# Nanobody variants against a bacterial lumazine-binding protein

Target, a bacterial lumazine-binding protein: MVIDEIRSFLNDYFDVLQDQNLTKFDNVFDSGSVLYSAQNGAVVVRPFNDYRVMVQGRESPESKDSPRLDEILMIDILSSEMALVKVRLRLFDSIMADYLNLMKVDGQWRIYAKHFHRVGDAI

Starting nanobody (numbered sequentially): ELQLVESGGGLVQAGGSLTVSCAASGRTFSGYIMAWSRQAPGKERELVAGIDFVGYAHYADTVKGRFTISRDNAKNTLYLQMNSLKPEDTAMYYCAARNGDEVTLTDRYDYWGQGTQVTVSG

In silico complex, binder last:
Amino acid sequence: MVIDEIRSFLNDYFDVLQDQNLTKFDNVFDSGSVLYSAQNGAVVVRPFNDYRVMVQGRESPESKDSPRLDEILMIDILSSEMALVKVRLRLFDSIMADYLNLMKVDGQWRIYAKHFHRVGDAI
Amino acid sequence: ELQLVESGGGLVQAGGSLTVSCAASGRTFSGYIMAWSRQAPGKERELVAGIDFVGYAHYADTVKGRFTISRDNAKNTLYLQMNSLKPEDTAMYYCAARNGDEVTLTDRYDYWGQGTQVTVSG
Repeated sequence: MVIDEIRSFLNDYFDVLQDQNLTKFDNVFDSGSVLYSAQNGAVVVRPFNDYRVMVQGRESPESKDSPRLDEILMIDILSSEMALVKVRLRLFDSIMADYLNLMKVDGQWRIYAKHFHRVGDAI
Repeated sequence: ELQLVESGGGLVQAGGSLTVSCAASGRTFSGYIMAWSRQAPGKERELVAGIDFVGYAHYADTVKGRFTISRDNAKNTLYLQMNSLKPEDTAMYYCAARNGDEVTLTDRYDYWGQGTQVTVSG
């Protein structure tokens, strides 16, 4: 079922944020994807290549024994090929909330756009 | 472990300019959110500027328009260009780094340098 495929994809997404394995990263994020956030009165725009380089250059949460919080808050299925998902997670010492725009192309779900927001400090 | 060392502080006259630098060692800093903080005598530490990997910068209102943060990832060096300096800019200036995806102007930075003194006279 489409919902089971999306839940499986979201587990891969959560794992990628923790281990920051670039091969898995490339299976989760489409190479044309862009990440957006509204921060301090401005829009932050982070294309795939920039985010990939950032991830490549830092220690992973897993390597620092960072605790996880992996929550699926909403799955809104538009079709068998498109969905909008809301998640909440821990990334290092931040609680993050994401809207993920997912598309299935050539049998593969990937993120094509992500809006991210820092909710606050983790414990 | 990432280590941060500031340099370039000194005495400067009001209205003048100064650039302070921060060199990273132990690891590359290209994947970190970087910031400058300052602490004036008798005051609490405050973050004045932060910058992400792609160069998105955020400034405290007290320095906006006068200070410019920049980074050179190939040299593992962070800069703060300070123009139109005022006596109230006198402080110990600290380099900071954090993991994460978002620039913040809070004290939740993971790595801190020992600071470089900037004194604005006159």

All structures and outcomes here are computed rather than measured, with each effect judged by comparing predicted interfaces.

## 1. E102->H, D110->R

Binder E102 rests against target R118, and binder D110 lies near the target's like-charged D93. What do histidine and arginine do here?

Result: Predicted binding is weaker. H102 hydrogen-bonds to target Q39 and R110 pairs with D93, but binder Y56 loses its bond to the Q39 backbone, which may outweigh both.

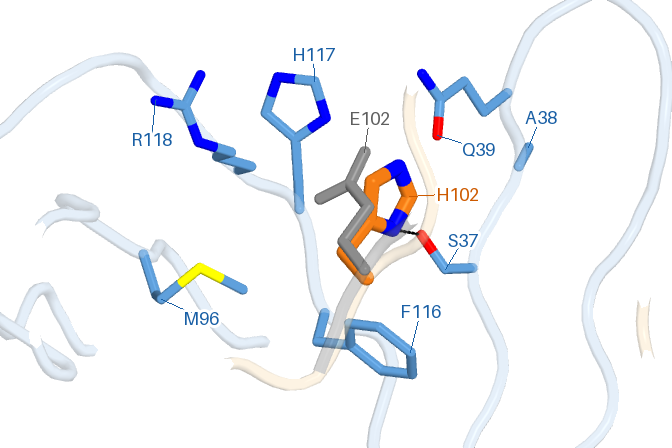
E102->H (old side chain gray, new orange) near target Q39 and R118 (blue). In every panel, a dashed line is a polar contact in that particular model; only those that persist from model to model count as bonds in the text.

## 2. Y56->F, H58->E, E102->G

Binder Y56 bonds to the target's Q39 backbone, while H58 and E102 touch target N40 and R118, respectively. How does replacing them fare?

Result: The mutant underperforms in silico. F56 keeps only packing contacts, E58 bonds to N40, and G102 leaves R118. Binder D101 also loses hydrogen bonds to target R46 and Y51, suggesting a disturbed polar network.

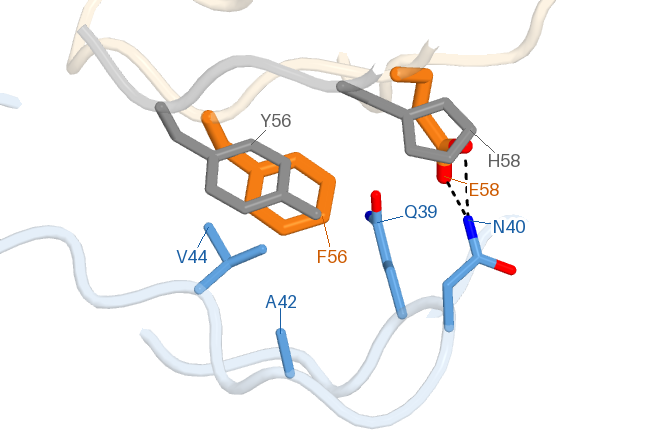
Y56->F and H58->E beside target Q39, N40 and V44.

## 3. R27->N, N99->Q

Binder R27 forms a salt bridge with target E59, and binder N99 leans on target F92. What follows from removing that charge and lengthening the amide?

Result: The modelled interaction gets stronger, and this becomes the parent sequence. N27 only grazes E59, but Q99 hydrogen-bonds to target K64 and the E59 backbone, so its longer reach may compensate.

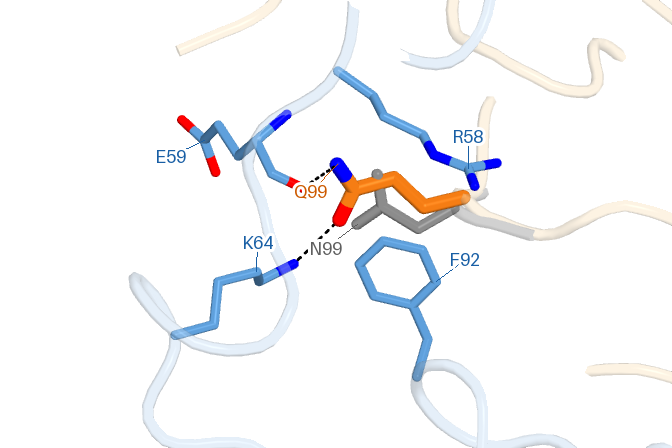
N99->Q among target R58, E59, K64 and F92.

## 4. S30->Y, D52->Y

Binder S30 skims target V53, M54 and G57, while binder D52 pairs with target R46. What if both become tyrosine?

Result: The predicted loss is large, with no reliable binding pose. Crowding at the target helix or losing the salt bridge could be responsible.

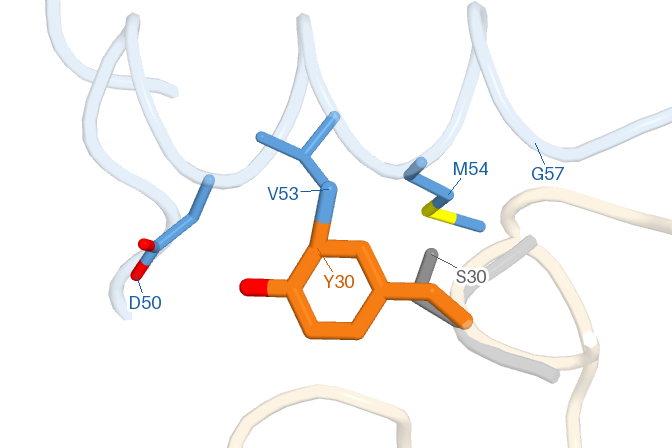
S30->Y near target V53, M54 and G57.

## 5. N27->R, Q99->G

Binder N27 grazes target E59, and binder Q99 contacts target R58, E59, K64 and F92. How do arginine and glycine compare?

Result: Predicted affinity is higher, and both changes are kept. Both residues touch the target only lightly, but binder Y32 now meets R58 and binder Y111 bonds to E59. Only G99 differs from the start, so glycine outranks the original asparagine, perhaps by letting neighbours settle.

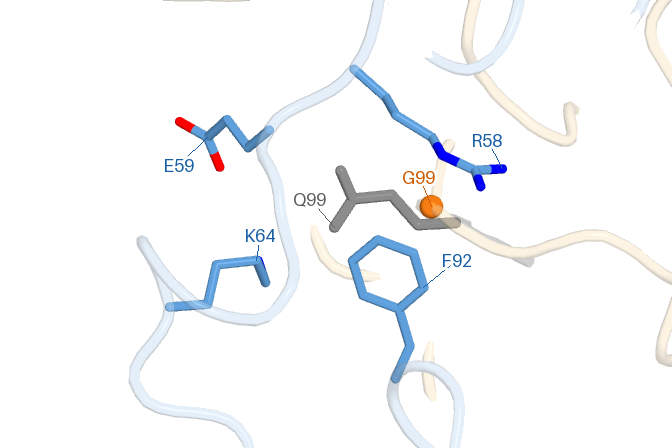
Q99->G beside target R58 and F92.

## 6. E102->F, R108->N

Binder E102 lies against target R118, and binder R108 engages target D93 and the A122 backbone. What happens with neutral replacements?

Result: Predicted binding is far weaker, and the nanobody cannot be placed with confidence. Removing charges that complement R118 and D93 is a plausible cause.

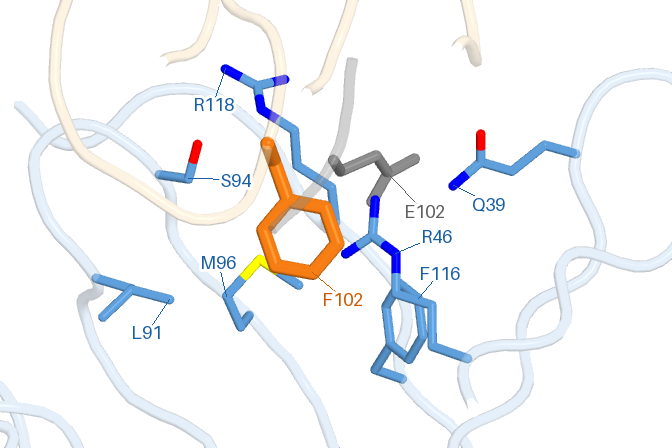
E102->F near target M96, F116 and R118.

## 7. V54->R, G99->M, T106->Y

Binder V54 contacts target D50. Binder G99 brushes target R58 and F92, as binder T106 does target D121. What does enlarging all three do?

Result: The modelled interaction gets much weaker, leaving no dependable pose. Added bulk may obstruct the fit, though no single change can be blamed.

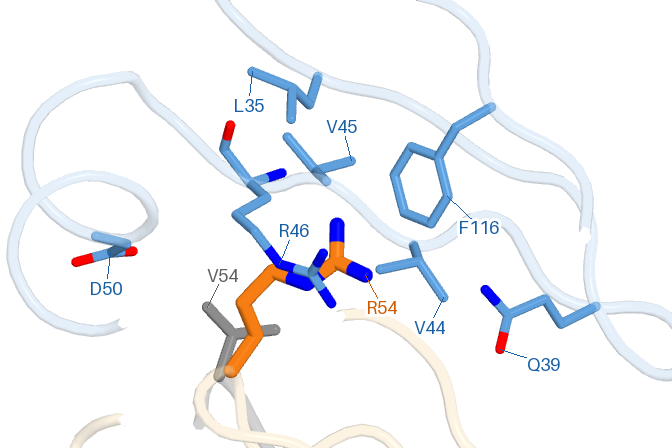
V54->R laid onto the parent sequence's pose, near target R46 and D50.

## 8. G31->S, G99->D

Binder G31 lightly touches the target around M54 and G57, and binder G99 brushes target R58 and F92. What if both gain side chains?

Result: A large predicted loss follows, although S31 bonds to the M54 backbone and D99 pairs with target K64. Binder Y32, F53 and Y111 lose contacts with target R58, V53 and E59, respectively, so the new bonds may cost the surrounding fit.

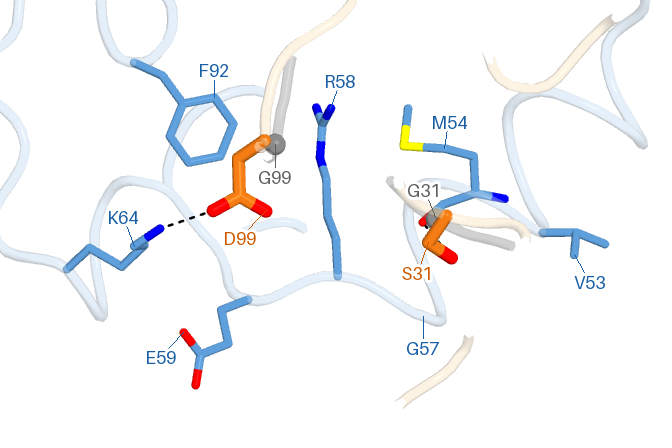
G31->S and G99->D with target M54, R58, K64 and F92.

## 9. H58->K, G99->L

Binder H58 hydrogen-bonds to target N40, while binder G99 hardly reaches target R58 and F92. How do lysine and leucine perform?

Result: Predicted affinity is far lower, and the pose is uncertain. Disrupting the N40 bond may contribute, but the changes cannot be separated here.

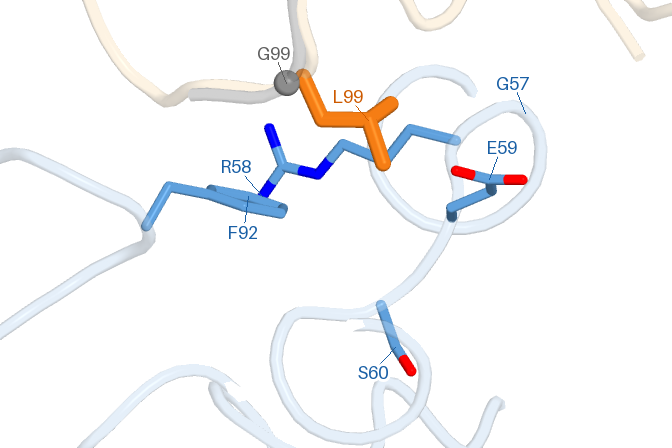
G99->L laid onto the parent sequence's pose, near target R58 and F92.

## 10. Y56->L, D101->I

Binder Y56 bonds to target Q39 and N40, and binder D101 to target R46, Y51 and R58. What is the effect of aliphatic replacements?

Result: The mutant greatly underperforms in silico, with no trustworthy pose. Neither new side chain can form hydrogen bonds or salt bridges, which probably matters among these polar partners.

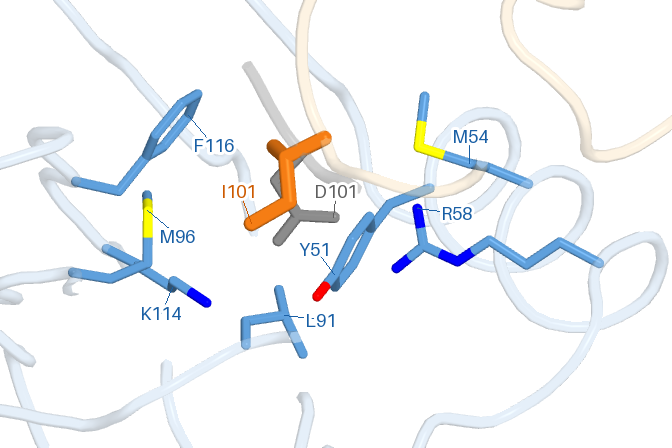
D101->I among target Y51, R58 and L91.

## 11. Y32->V, D101->E

Binder Y32 rests on target R58, which also pairs with binder D101. What comes of removing the ring and lengthening the acid?

Result: Predicted binding is much weaker. V32 scarcely reaches R58, while E101 keeps the aspartate's contacts and adds a salt bridge to target K114. Lost aromatic packing may contribute, but the contacts do not explain so large a drop.

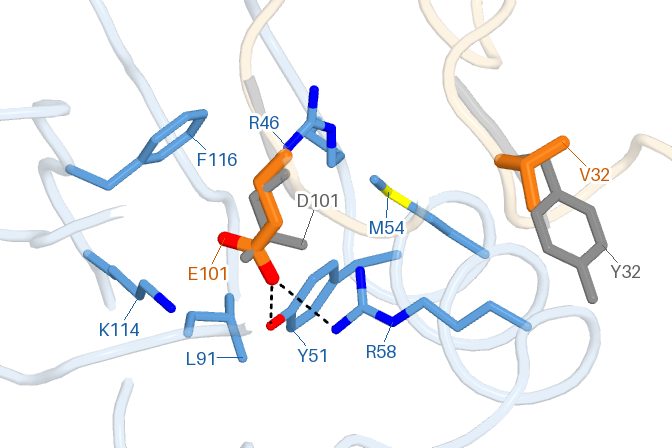
D101->E and Y32->V with target Y51, R58 and K114.

## 12. T106->Y, R108->H

Binder T106 skims target D121, and binder R108 bonds to target D93 and A122. What do rings at both positions do?

Result: Predicted affinity is about the same, so the parent sequence stays. H108 gives up those bonds, while Y106 settles against target R118, possibly offsetting the loss.

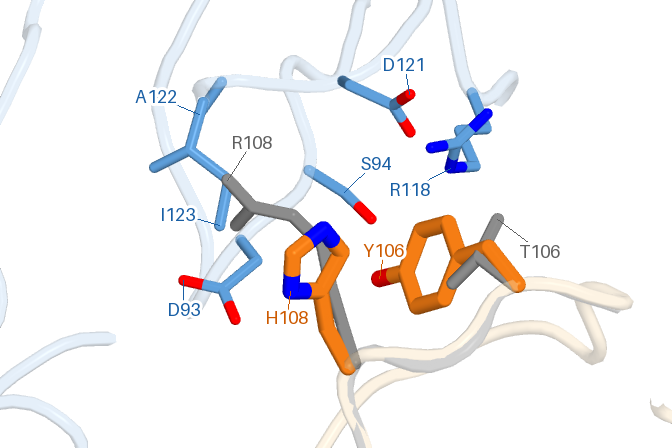
R108->H and T106->Y near target D93, R118 and D121.

## 13. T28->N, G31->L, Y32->W

Binder T28 and G31 sit loosely by target G57, and binder Y32 contacts target R58. How does this reshaped CDR1 loop fare?

Result: There is a large predicted loss, and no convincing complex forms. Leucine and tryptophan may be too bulky beside the target helix.

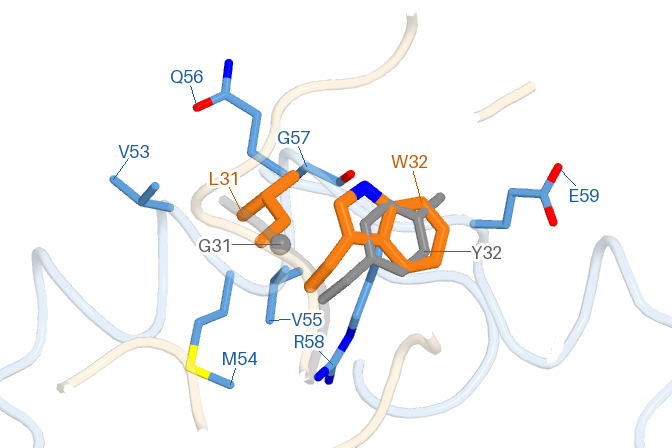
G31->L and Y32->W laid onto the parent sequence's pose, near target M54, G57 and R58.

## 14. V54->N, G99->L, T104->V

Binder V54 and T104 contact target D50 and R118, respectively, while binder G99 brushes target R58 and F92. What if position 54 turns polar and the others hydrophobic?

Result: This mutant outperforms the parent sequence in silico and replaces it. N54 hydrogen-bonds to target R46 and D50, L99 nestles against target R58, K64 and F92, and V104 retains R118. An amide can bond to both charges, and leucine suits a ring flanked by long side chains, so either may help. Leucine's presence here also points toward H58->K as the problem in mutant 9.

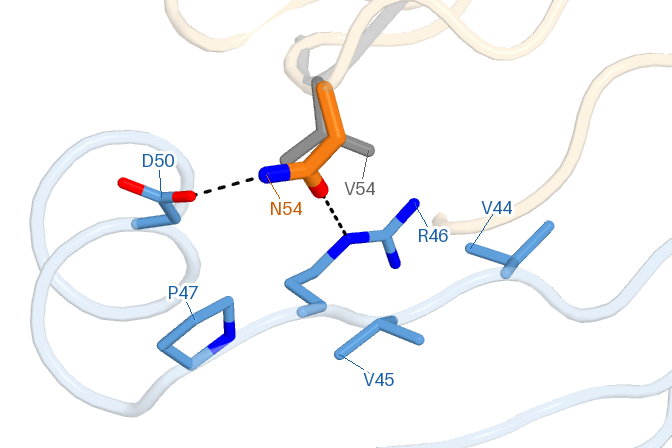
V54->N beside target R46 and D50.

## 15. G31->D, R98->K

Binder G31 grazes target M54, G57 and R58, while binder R98 bonds to target D93 and S94. How do aspartate and lysine compare?

Result: The modelled interaction gets far weaker, with no reliable placement. Aspartate may crowd the helix, and lysine may not reproduce arginine's bonding geometry.

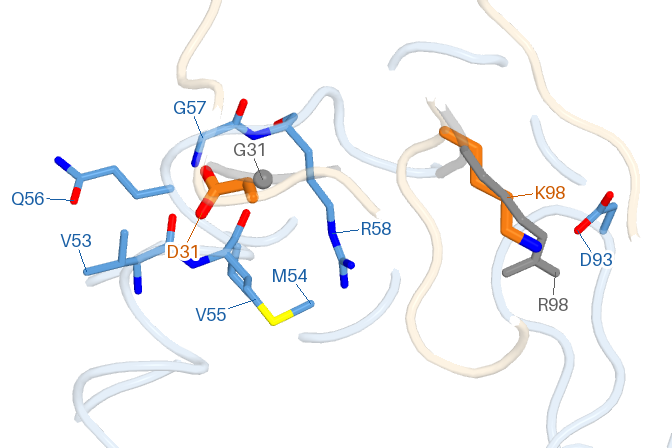
G31->D and R98->K laid onto the parent sequence's pose, near target M54, G57 and D93.

## 16. Y32->N, H58->L, V104->Q

Binder Y32 and H58 hydrogen-bond to target E59 and N40, respectively, and binder V104 touches target R118. What does replacing them do?

Result: Predicted affinity is lower. Q104 gains a bond to R118, but N32 has no lasting target contact and L58 hardly meets N40. The lost bonds probably outweigh the new one.

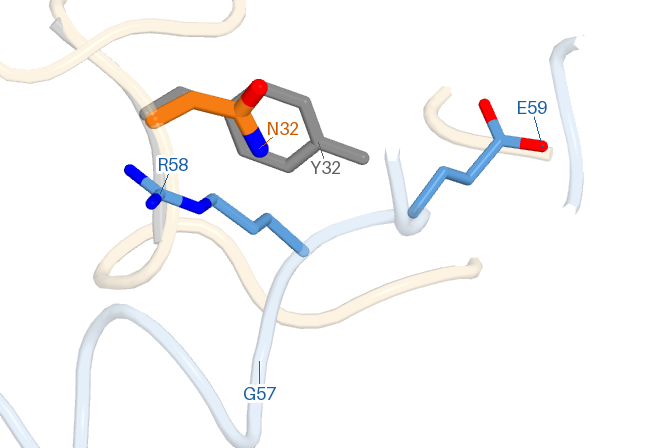
Y32->N near target G57, R58 and E59.

## 17. L99->N, R108->N

Binder L99 lies against target R58, K64 and F92, and binder R108 pairs with target D93 and D121. What if both become asparagine?

Result: The changes bring a predicted loss. N99 keeps F92 and bonds to target E59, while N108 bonds to D93. These hydrogen bonds seem not to repay the lost packing and salt bridges.

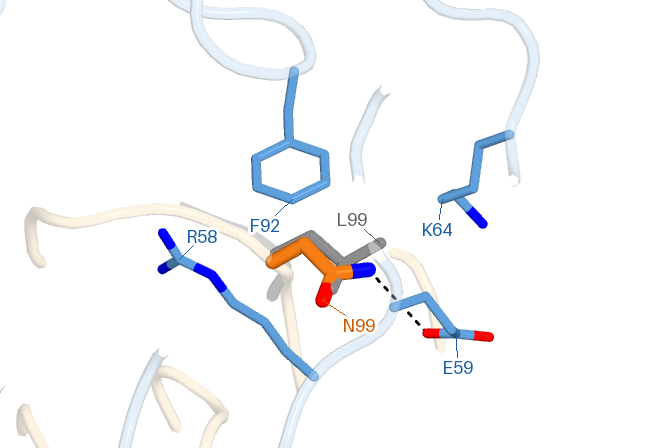
L99->N among target R58, E59, K64 and F92.

## 18. N54->W, Y56->T

Binder N54 bonds to target R46 and D50, and binder Y56 to target Q39 and N40. What follows from enlarging one and shrinking the other?

Result: Predicted binding is far weaker. Neither new residue holds a stable contact, the nanobody shifts, and its R98 loses the salt bridge to target D93. This suggests that CDR2 helps orient the whole binder.

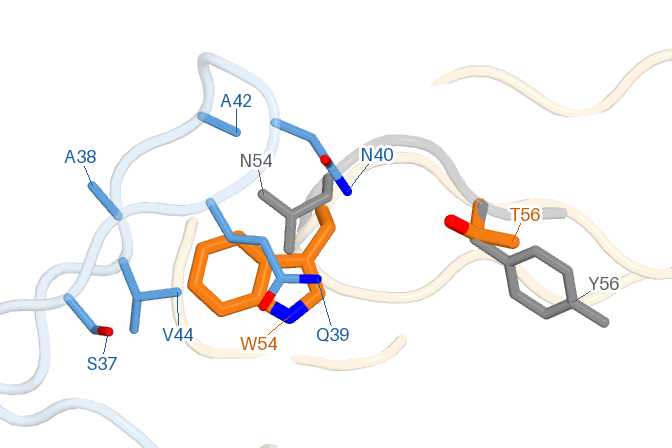
N54->W and Y56->T near target Q39, N40 and V44, with the old binder laid onto the new pose.

## What this target wants from a binder

The best design is mutant 14: ELQLVESGGGLVQAGGSLTVSCAASGRTFSGYIMAWSRQAPGKERELVAGIDFNGYAHYADTVKGRFTISRDNAKNTLYLQMNSLKPEDTAMYYCAARLGDEVVLTDRYDYWGQGTQVTVSG

It differs from the start by V54->N, N99->L and T104->V, and its predicted binding is far stronger, with a confidently modelled interface.

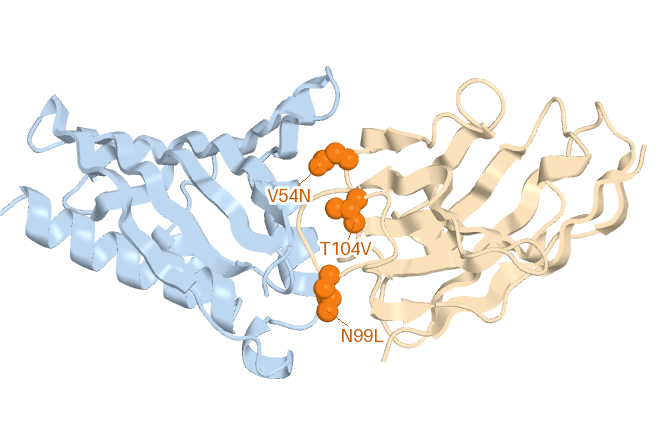
The final complex, with the target pale blue, the binder pale orange and side chains that differ from the start as orange spheres.

In CDR2, the predictions favor polar partners: D52 and N54 for the target's R46 and D50 patch, and Y56 and H58 for its Q39 and N40. Binder F53 adds aromatic packing against the target helix.

In CDR3, they favor a short acid at 101 for target Y51 and R58, arginines at 98 and 108 near target D93, and leucine at 99 against target F92, though glycine also serves. Binder E102 and V104 cover target R118, while binder R27, Y32 and Y111 engage target E59. Binder R108 appears replaceable by histidine when T106->Y accompanies it.

The predictions disfavor mutants that add a side chain at binder position 31, put bulk at 54, or replace Y32, Y56, H58 or D101. Because the changes came in groups, these preferences for individual positions remain inferences.